# An antibody Fv against the TIGR02301 family protein of Youhaiella tibetensis

The surface this Fv covers on the TIGR02301 family protein of Youhaiella tibetensis is mostly helical, with a few loop residues contributing. It mixes aromatic and aliphatic side chains with polar and charged ones. All structures and effects on binding described here come from computation, not laboratory measurement.

Target: MKAAWHHRIRTTVRLVTVLATVWCLPSGARAVDPLYQPQMERLAEIMGSLYFLEPLCKAGGADWRAQMEALIAADEPDEDRRQRLAGAFNSGYTSFARLYEVCTDSASEALTRLLAEAEKTARDIHSRYAE

Starting Fv: VH: EVKLLESGGGLVKPGGSLKLSCTASGITLSDYYMSWVRQIPEKRLEWVASIINSGTTYYPDSVAGRFTISRDNVRNILYLQMSSLRSEDTALYYCARGVNLKYWGQGTLVTVSS VL: DIVMTQAAFSNPVTLGTSASISCRSTKSILSNDPGLLLYWYLQKPGQSPQLLIYQNSNRASGVPNRFSSSGSGTDFTLRISRVEAEDVGVYYCAQITPTSATFGGGTKLEIK

Predicted complex (target, then binder):
Amino acid sequence: MKAAWHHRIRTTVRLVTVLATVWCLPSGARAVDPLYQPQMERLAEIMGSLYFLEPLCKAGGADWRAQMEALIAADEPDEDRRQRLAGAFNSGYTSFARLYEVCTDSASEALTRLLAEAEKTARDIHSRYAE
Amino acid sequence: EVKLLESGGGLVKPGGSLKLSCTASGITLSDYYMSWVRQIPEKRLEWVASIINSGTTYYPDSVAGRFTISRDNVRNILYLQMSSLRSEDTALYYCARGVNLKYWGQGTLVTVSS
Amino acid sequence: DIVMTQAAFSNPVTLGTSASISCRSTKSILSNDPGLLLYWYLQKPGQSPQLLIYQNSNRASGVPNRFSSSGSGTDFTLRISRVEAEDVGVYYCAQITPTSATFGGGTKLEIK
Repeated sequence: MKAAWHHRIRTTVRLVTVLATVWCLPSGARAVDPLYQPQMERLAEIMGSLYFLEPLCKAGGADWRAQMEALIAADEPDEDRRQRLAGAFNSGYTSFARLYEVCTDSASEALTRLLAEAEKTARDIHSRYAE
Repeated sequence: EVKLLESGGGLVKPGGSLKLSCTASGITLSDYYMSWVRQIPEKRLEWVASIINSGTTYYPDSVAGRFTISRDNVRNILYLQMSSLRSEDTALYYCARGVNLKYWGQGTLVTVSS
Repeated sequence: DIVMTQAAFSNPVTLGTSASISCRSTKSILSNDPGLLLYWYLQKPGQSPQLLIYQNSNRASGVPNRFSSSGSGTDFTLRISRVEAEDVGVYYCAQITPTSATFGGGTKLEIK
């Protein structure tokens, strides 16, 4: 239990740190989506799912809604991209909130898998577009 | 069929205390996200407490420090301990189940009056 | 802090016609905020609130498909097509998160 809690905190901090460094890169005017938009939408979706699953299955942990707001603020998307990111977050939330009222074994397993996928997705965005 | 039943309401003077109970048939309350929501006479619904299955609790600022949600897992009873009661706490108090607040009891009336 | 605003009354409607109930939220300064999901409840006279719509657009079990929710940003609408006498009551919008909930003041649906 303590190890899982520390892992979640370290995962959350890593995700924010990685994405903040991507944000610092200068960008020109945008007529089309950034190349990372599909991966950012997947990350948003995962964060929305974690926003539901963590309170369901565990006490404490990251405030995934606050993390999503920080990500959007750092990315500075236009309104269309913002709406797609917020929509992806909400889709991730509702996909689990429709199915689970209690923390079953399958909900707990999904939580573990989605934490790992969030870390990988954030790392992939950083490696492709920050360096 | 899930049935939630509140009890323990009544008349209390300002500054007083009251403990509400919610019982449920057919479920184990500690498995669920449980909440108290009050209805101020005539219209307004106001969430006042939640407890998740791990025991973590949440409150709005309007009642934080005065209200405590808890449960007795052996007896399968949800509680709301209210203290330092004020006239604006006068309401019909519901317990509700789930993160979506899908199942509601019928409420118990608390009147705070001099 | 989220405030949900509703008019206290809808315009009275004729049975069999459509009605719309409006809800406005203050959190929408950031248009389409993540995690802010809309709920609708009906409280019929003398009854507890009944969930109609959860998580923006999902109808609760047993709710007819003549109820639907729409809107974006700050402005949301519950649409009731083919209003029936049993639809009389007060309609509440809400925003509910795992750690908080906020309800609108309620809108009373009246039949002509």

Binder residues are marked HC or LC for the heavy or light chain, and unmarked residues belong to the target. Numbering is sequential along each chain, with no antibody scheme applied.

At the outset, CDR-H2 lies against P55 and L56, while CDR-H1 and CDR-H3 meet E101. CDR-L1 spans R65, M68 and the helical stretch from A86 to T94. CDR-L2 reaches R98, and CDR-L3 rests on Y51, P55 and Y93.

## 1. HC G98->K

For HC G98->K, the model expects binding to fall below that of the starting Fv. This CDR-H3 glycine only grazes E101. A lysine might seem a natural partner for that acid, but the variant cannot be placed reliably on the target. Perhaps the loop needs glycine's small size or backbone freedom. The starting Fv remains the current lead.

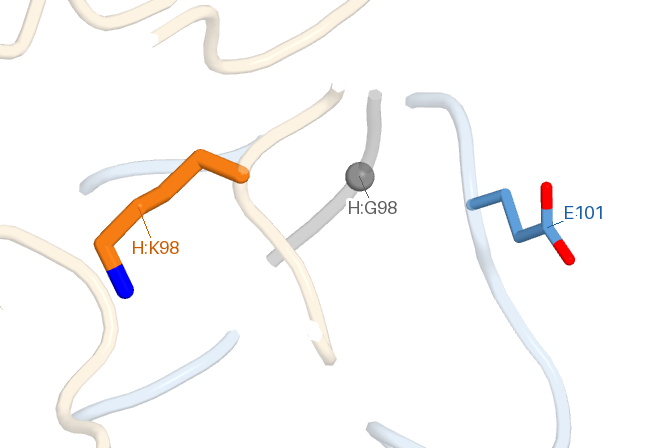
HC G98->K beside E101, with the old residue in gray, the new one in orange and the target in blue. Throughout, dashed lines are the polar contacts of just the one model drawn; the text goes by what most predictions agree on, which may be fewer bonds.

## 2. HC S54->N + HC N100->H

Given HC S54->N + HC N100->H, the Fv will likely bind the target better. HC N100 only brushes A97, whereas histidine hydrogen-bonds to its backbone. At HC position 54, marginal contact with K58 extends to P55. The new hydrogen bond is a plausible explanation, though the substitutions are not tested separately. Both enter the current lead.

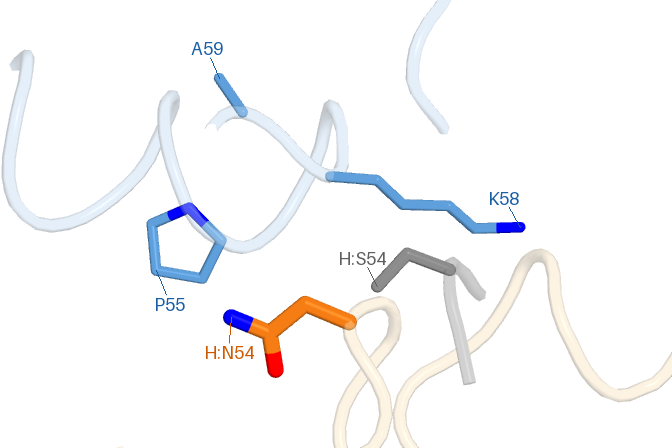
HC S54->N with P55, K58 and A59.

## 3. LC Y54->R

According to the prediction, LC Y54->R makes the Fv worse at holding the target. This framework tyrosine lies against R98. Arginine keeps that contact but brings two positive charges together, so repulsion is the probable cost. The tyrosine stays.

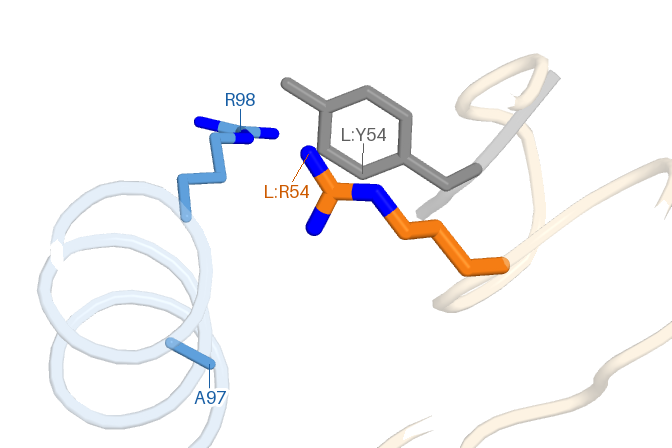
LC Y54->R with A97 and R98.

## 4. LC N32->E + LC P34->L + LC L37->F

With LC N32->E + LC P34->L + LC L37->F built into CDR-L1, the target is expected to find the Fv a tighter partner. In the current lead, LC P34 leans only on F89. Leucine reaches R65, M68, A86 and F89, and its backbone hydrogen-bonds to R65. LC F37 settles against N90 and Y93, where the old leucine merely skims T94.

LC E32 stays peripheral near R82, which gains a hydrogen bond to the backbone of LC S31. Fuller nonpolar coverage of the helical surface probably helps, although no single substitution can claim the gain. All three are carried forward.

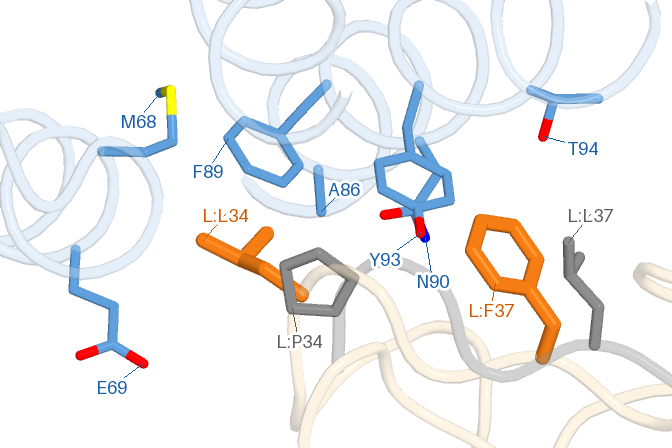
LC P34->L + LC L37->F among M68, A86, F89, N90, Y93 and T94.

## 5. HC Y103->F + LC L34->I

For HC Y103->F + LC L34->I, the model expects binding to drop. Isoleucine keeps the backbone bond to R65 and adds I72, but no longer packs against R65. HC F103 loses the tyrosine's faint contact with E101, while HC I52 gains contact with P55. Branching close to the backbone may fit LC position 34 less well, but either substitution could be responsible. Neither is kept.

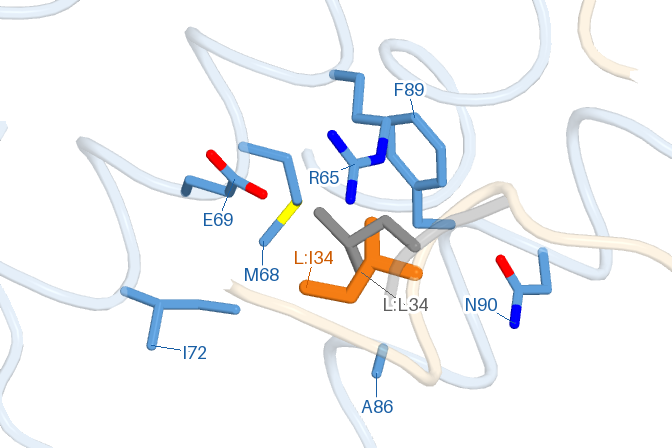
LC L34->I among R65, M68, I72, A86 and F89.

## 6. LC L34->E

If the Fv is given LC L34->E, it will likely bind far worse. The leucine nestles against M68, A86 and F89, and with glutamate no dependable pose emerges. A carboxylate presumably pays too much to shed its water on this nonpolar patch, even with R65 nearby. The current lead keeps its leucine.

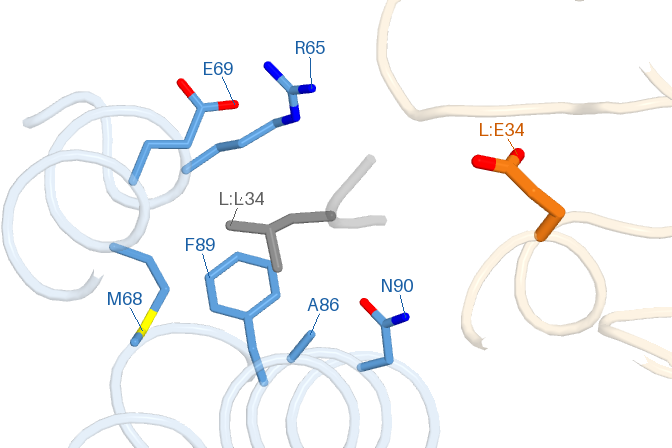
LC L34->E, overlaid on the earlier design's pose, with R65, M68, E69, A86 and F89.

## 7. LC E32->D

The prediction is that LC E32->D leaves the Fv about as good at holding the target. Both acids only graze R82, so shortening the side chain seems to disturb little. The glutamate stays.

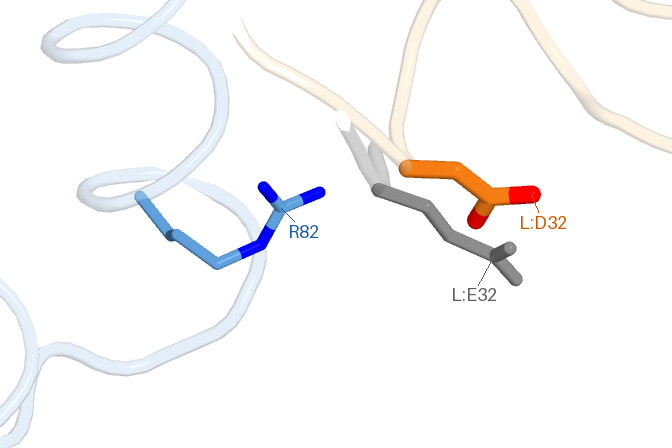
LC E32->D beside R82.

## 8. HC N53->P

With HC N53->P engineered in, the Fv is predicted to be a tighter partner. Asparagine hydrogen-bonds to the backbone of L56 and lies against L56 and K58. Proline keeps the packing and gives up the bond, so the contacts alone do not explain the gain. Its ring may hold CDR-H2 in a suitable shape. This becomes the current lead.

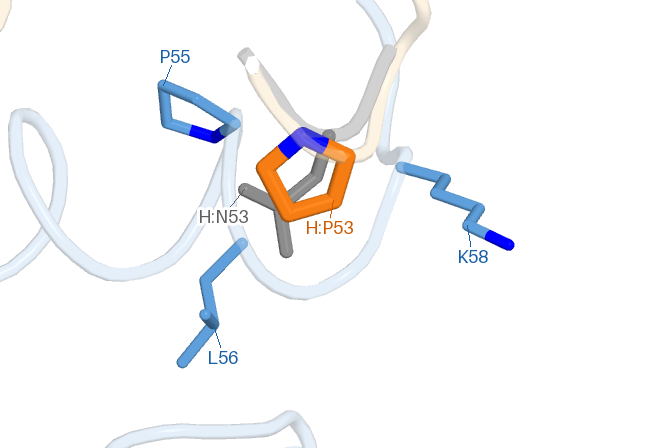
HC N53->P with P55, L56 and K58.

## 9. HC I52->L + LC P98->L

For HC I52->L + LC P98->L, the model expects binding to rise. HC L52 rests against P55, which the isoleucine hardly reaches in the current lead. LC L98 covers Y51 and Y93 as the proline does, and LC N58 picks up contact with R98. A closer nonpolar fit is a reasonable reading of the pair, and both are carried forward.

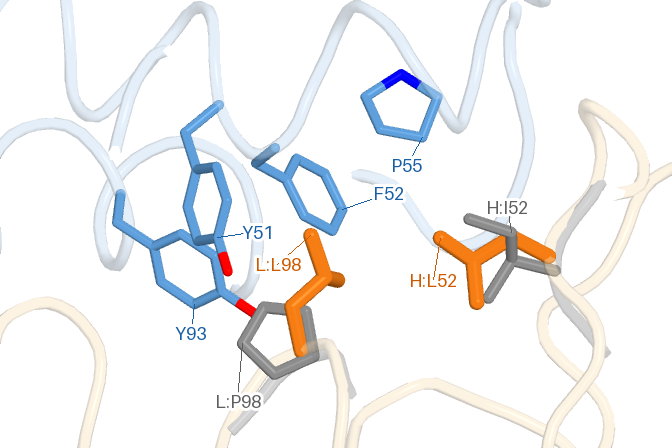
HC I52->L + LC P98->L with Y51, F52, P55 and Y93.

## 10. HC N54->F + HC R97->K

Given HC N54->F + HC R97->K, the Fv will likely bind much worse. HC N54 sits against P55 and shares a backbone-to-backbone hydrogen bond with it. Phenylalanine instead spreads across L56, C57, K58 and A59. Meanwhile K58 loses its salt bridge to HC D31 and its contact with HC P53, and HC H100 no longer packs against A97.

HC K97 preserves the salt bridge to E101, so suspicion falls on the bulky ring, without proof. The current lead stands.

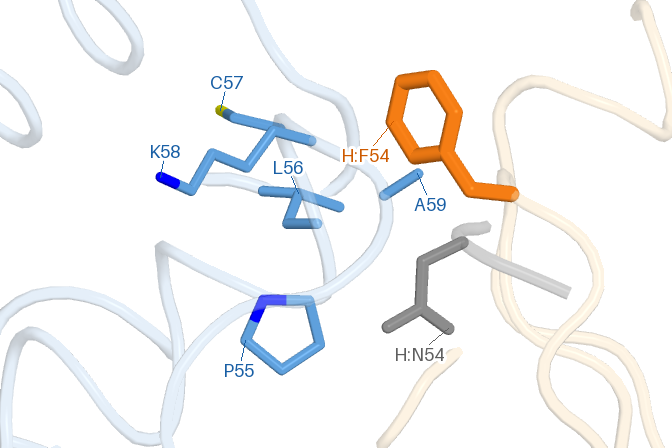
HC N54->F with P55, L56, C57, K58 and A59.

## 11. HC N54->S + HC H100->P + LC F37->L

According to the prediction, HC N54->S + HC H100->P + LC F37->L weakens the hold on the target. Serine still touches P55 but lacks the backbone bond, proline gives up both hydrogen bonding and packing at A97, and leucine keeps N90 and Y93 but drops T94. New contacts elsewhere, with I72 and F52, apparently do not compensate. The losses cannot be separated, and none of these substitutions is kept.

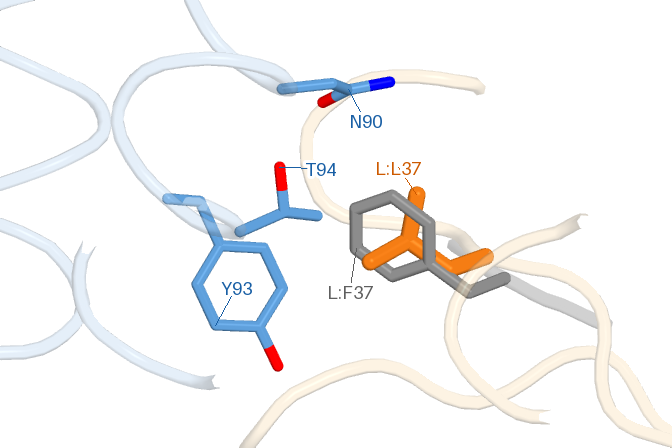
LC F37->L with N90, Y93 and T94.

## 12. LC G35->Y + LC L98->W

If LC G35->Y + LC L98->W is introduced, the target is expected to find the Fv a far looser partner. The glycine's backbone hydrogen-bonds to N90. Tyrosine loses that bond and lies against R65, while LC L34 loses both its bond and its packing there. Tryptophan adds F52 and P55 to Y51 and Y93, but broader contact need not mean better fit. Either large ring may crowd the interface, and neither is kept.

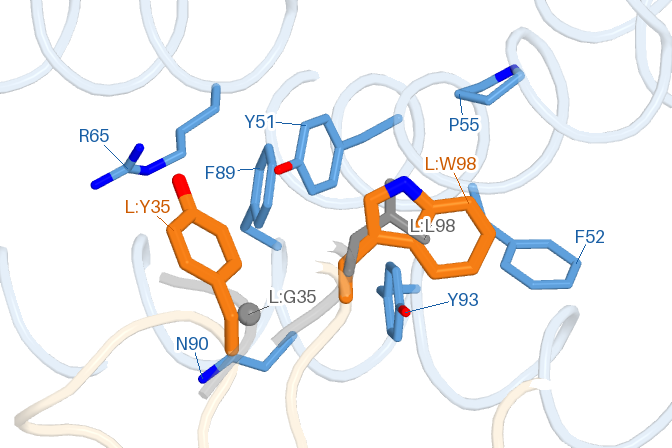
LC G35->Y + LC L98->W with Y51, F52, P55, R65, N90 and Y93.

## 13. HC N54->F + LC L98->I

For HC N54->F + LC L98->I, the model expects binding to fall sharply. Phenylalanine again trades the P55 backbone bond for contacts from L56 to A59, and K58 again loses its HC D31 salt bridge and HC P53 contact. LC I98 keeps Y51 but exchanges Y93 for P55. The resemblance to design 10 strengthens the case against the phenylalanine, though neither design isolates it. The current lead is unchanged.

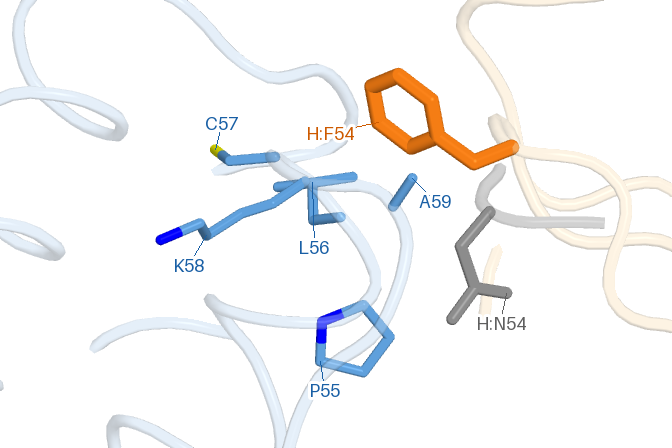
HC N54->F beside the target stretch from P55 to A59.

## 14. HC S30->P

Given HC S30->P, the Fv will likely bind much as before. Serine and proline both just brush K58, and losing the contact between HC D31 and V102 seems to cost little. The serine stays.

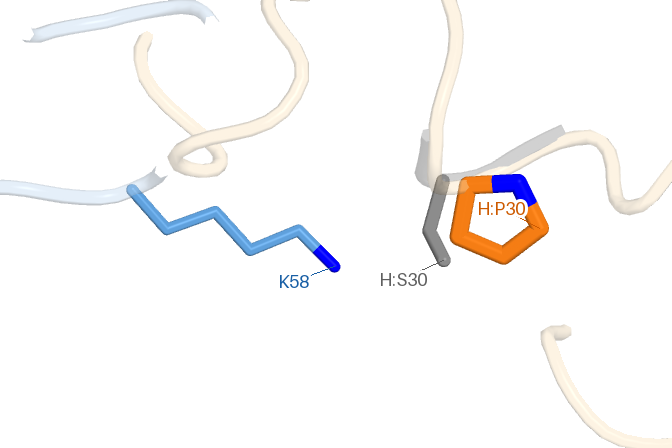
HC S30->P beside K58.

## 15. HC Y33->I + LC G35->Y

In the prediction, HC Y33->I + LC G35->Y makes the Fv worse at holding the target. HC position 33 goes from no consistent contact to a faint one with F52. LC Y35 repeats the pattern of design 12, lying against R65 while the backbone bonds to N90 and R65 disappear. This suggests that the ring unseats CDR-L1. Neither substitution is carried forward.

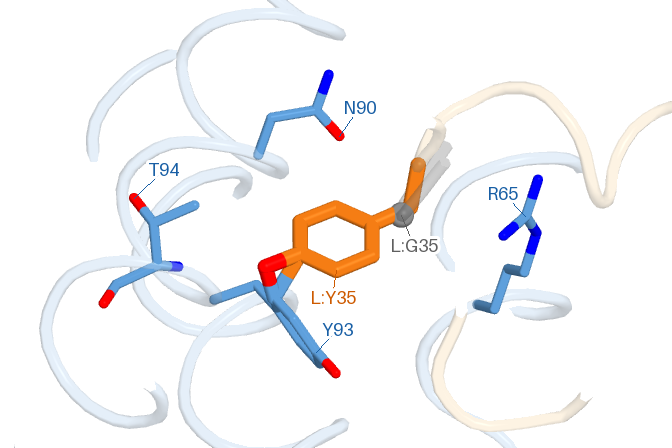
LC G35->Y with R65, N90, Y93 and T94.

## 16. HC Y33->H + HC N54->D

With HC Y33->H + HC N54->D, the target is predicted to find an essentially unchanged partner. Neither residue at HC position 33 engages it consistently. Aspartate, nearly the same shape as asparagine, preserves the packing and backbone bond at P55, so shape may matter more than charge here. LC N58 loses contact with R98 at no evident cost. The current lead is retained.

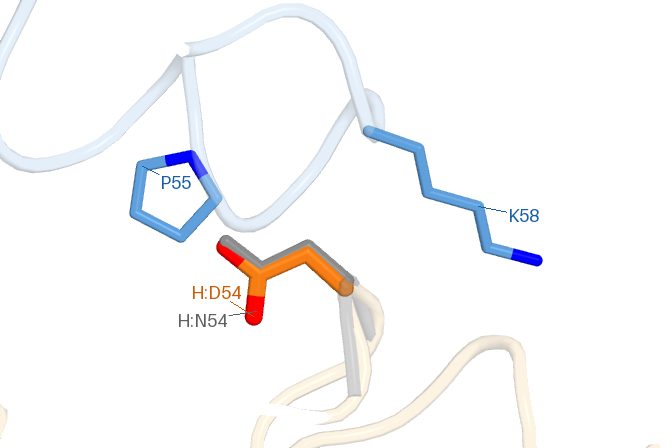
HC N54->D with P55 and K58.

## 17. HC G98->Y + LC E32->D

For HC G98->Y + LC E32->D, the model expects a steep fall in binding. Tyrosine makes no stable contact where glycine grazes E101. Packing is lost between HC H100 and A97 and between LC N58 and R98, despite new contacts with P55 and L56. LC D32 only skims R82 and is neutral by itself in design 7, so the tyrosine is the likelier cause. As in design 1, replacing this glycine may distort CDR-H3. Neither substitution is kept.

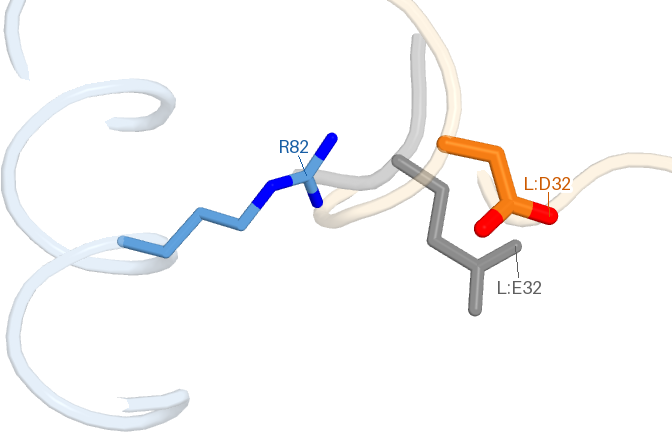
LC E32->D next to R82.

## What this target wants from a binder

The best overall is design 9, predicted to bind far better than the starting Fv. It carries HC I52->L + HC N53->P + HC S54->N + HC N100->H + LC N32->E + LC P34->L + LC L37->F + LC P98->L.

Final Fv: VH: EVKLLESGGGLVKPGGSLKLSCTASGITLSDYYMSWVRQIPEKRLEWVASILPNGTTYYPDSVAGRFTISRDNVRNILYLQMSSLRSEDTALYYCARGVHLKYWGQGTLVTVSS VL: DIVMTQAAFSNPVTLGTSASISCRSTKSILSEDLGLFLYWYLQKPGQSPQLLIYQNSNRASGVPNRFSSSGSGTDFTLRISRVEAEDVGVYYCAQITLTSATFGGGTKLEIK

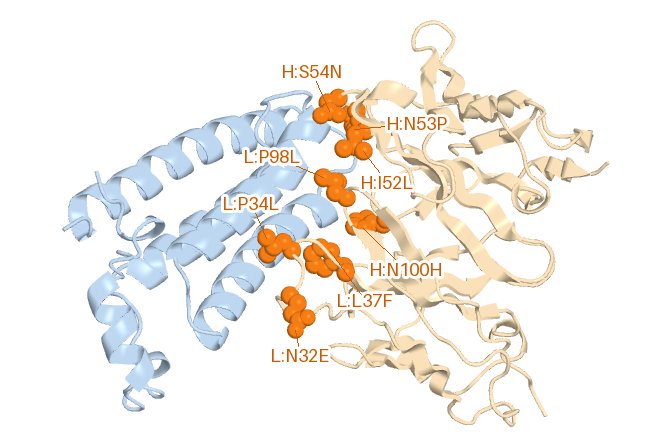
The final complex, with the target in pale blue, the Fv in pale orange and side chains that differ from the start as orange spheres.

On the light chain, the predictions favor well-fitted nonpolar side chains: LC L34 against M68, A86 and F89, LC F37 across N90, Y93 and T94, and LC L98 on Y51 and Y93. The backbones of LC L34 and LC G35 bond to R65 and N90, respectively.

On the heavy chain, they favor leucine at HC 52, proline at HC 53 and a compact polar residue, asparagine or aspartate, at HC 54, together covering P55, L56 and K58. HC H100 bonds to the A97 backbone, HC V99 meets F52, and HC Y32 covers E101 and V102. Salt bridges complete the interface, pairing HC D31 with K58, HC R97 with E101 and LC D33 with R65.

The predictions argue against an acid at LC 34, a positive charge at LC 54 and replacing the glycine at HC 98. With less certainty, since the evidence comes from combined substitutions, they also disfavor aromatic rings at HC 54 and LC 35, where added contacts come with the loss of backbone hydrogen bonds.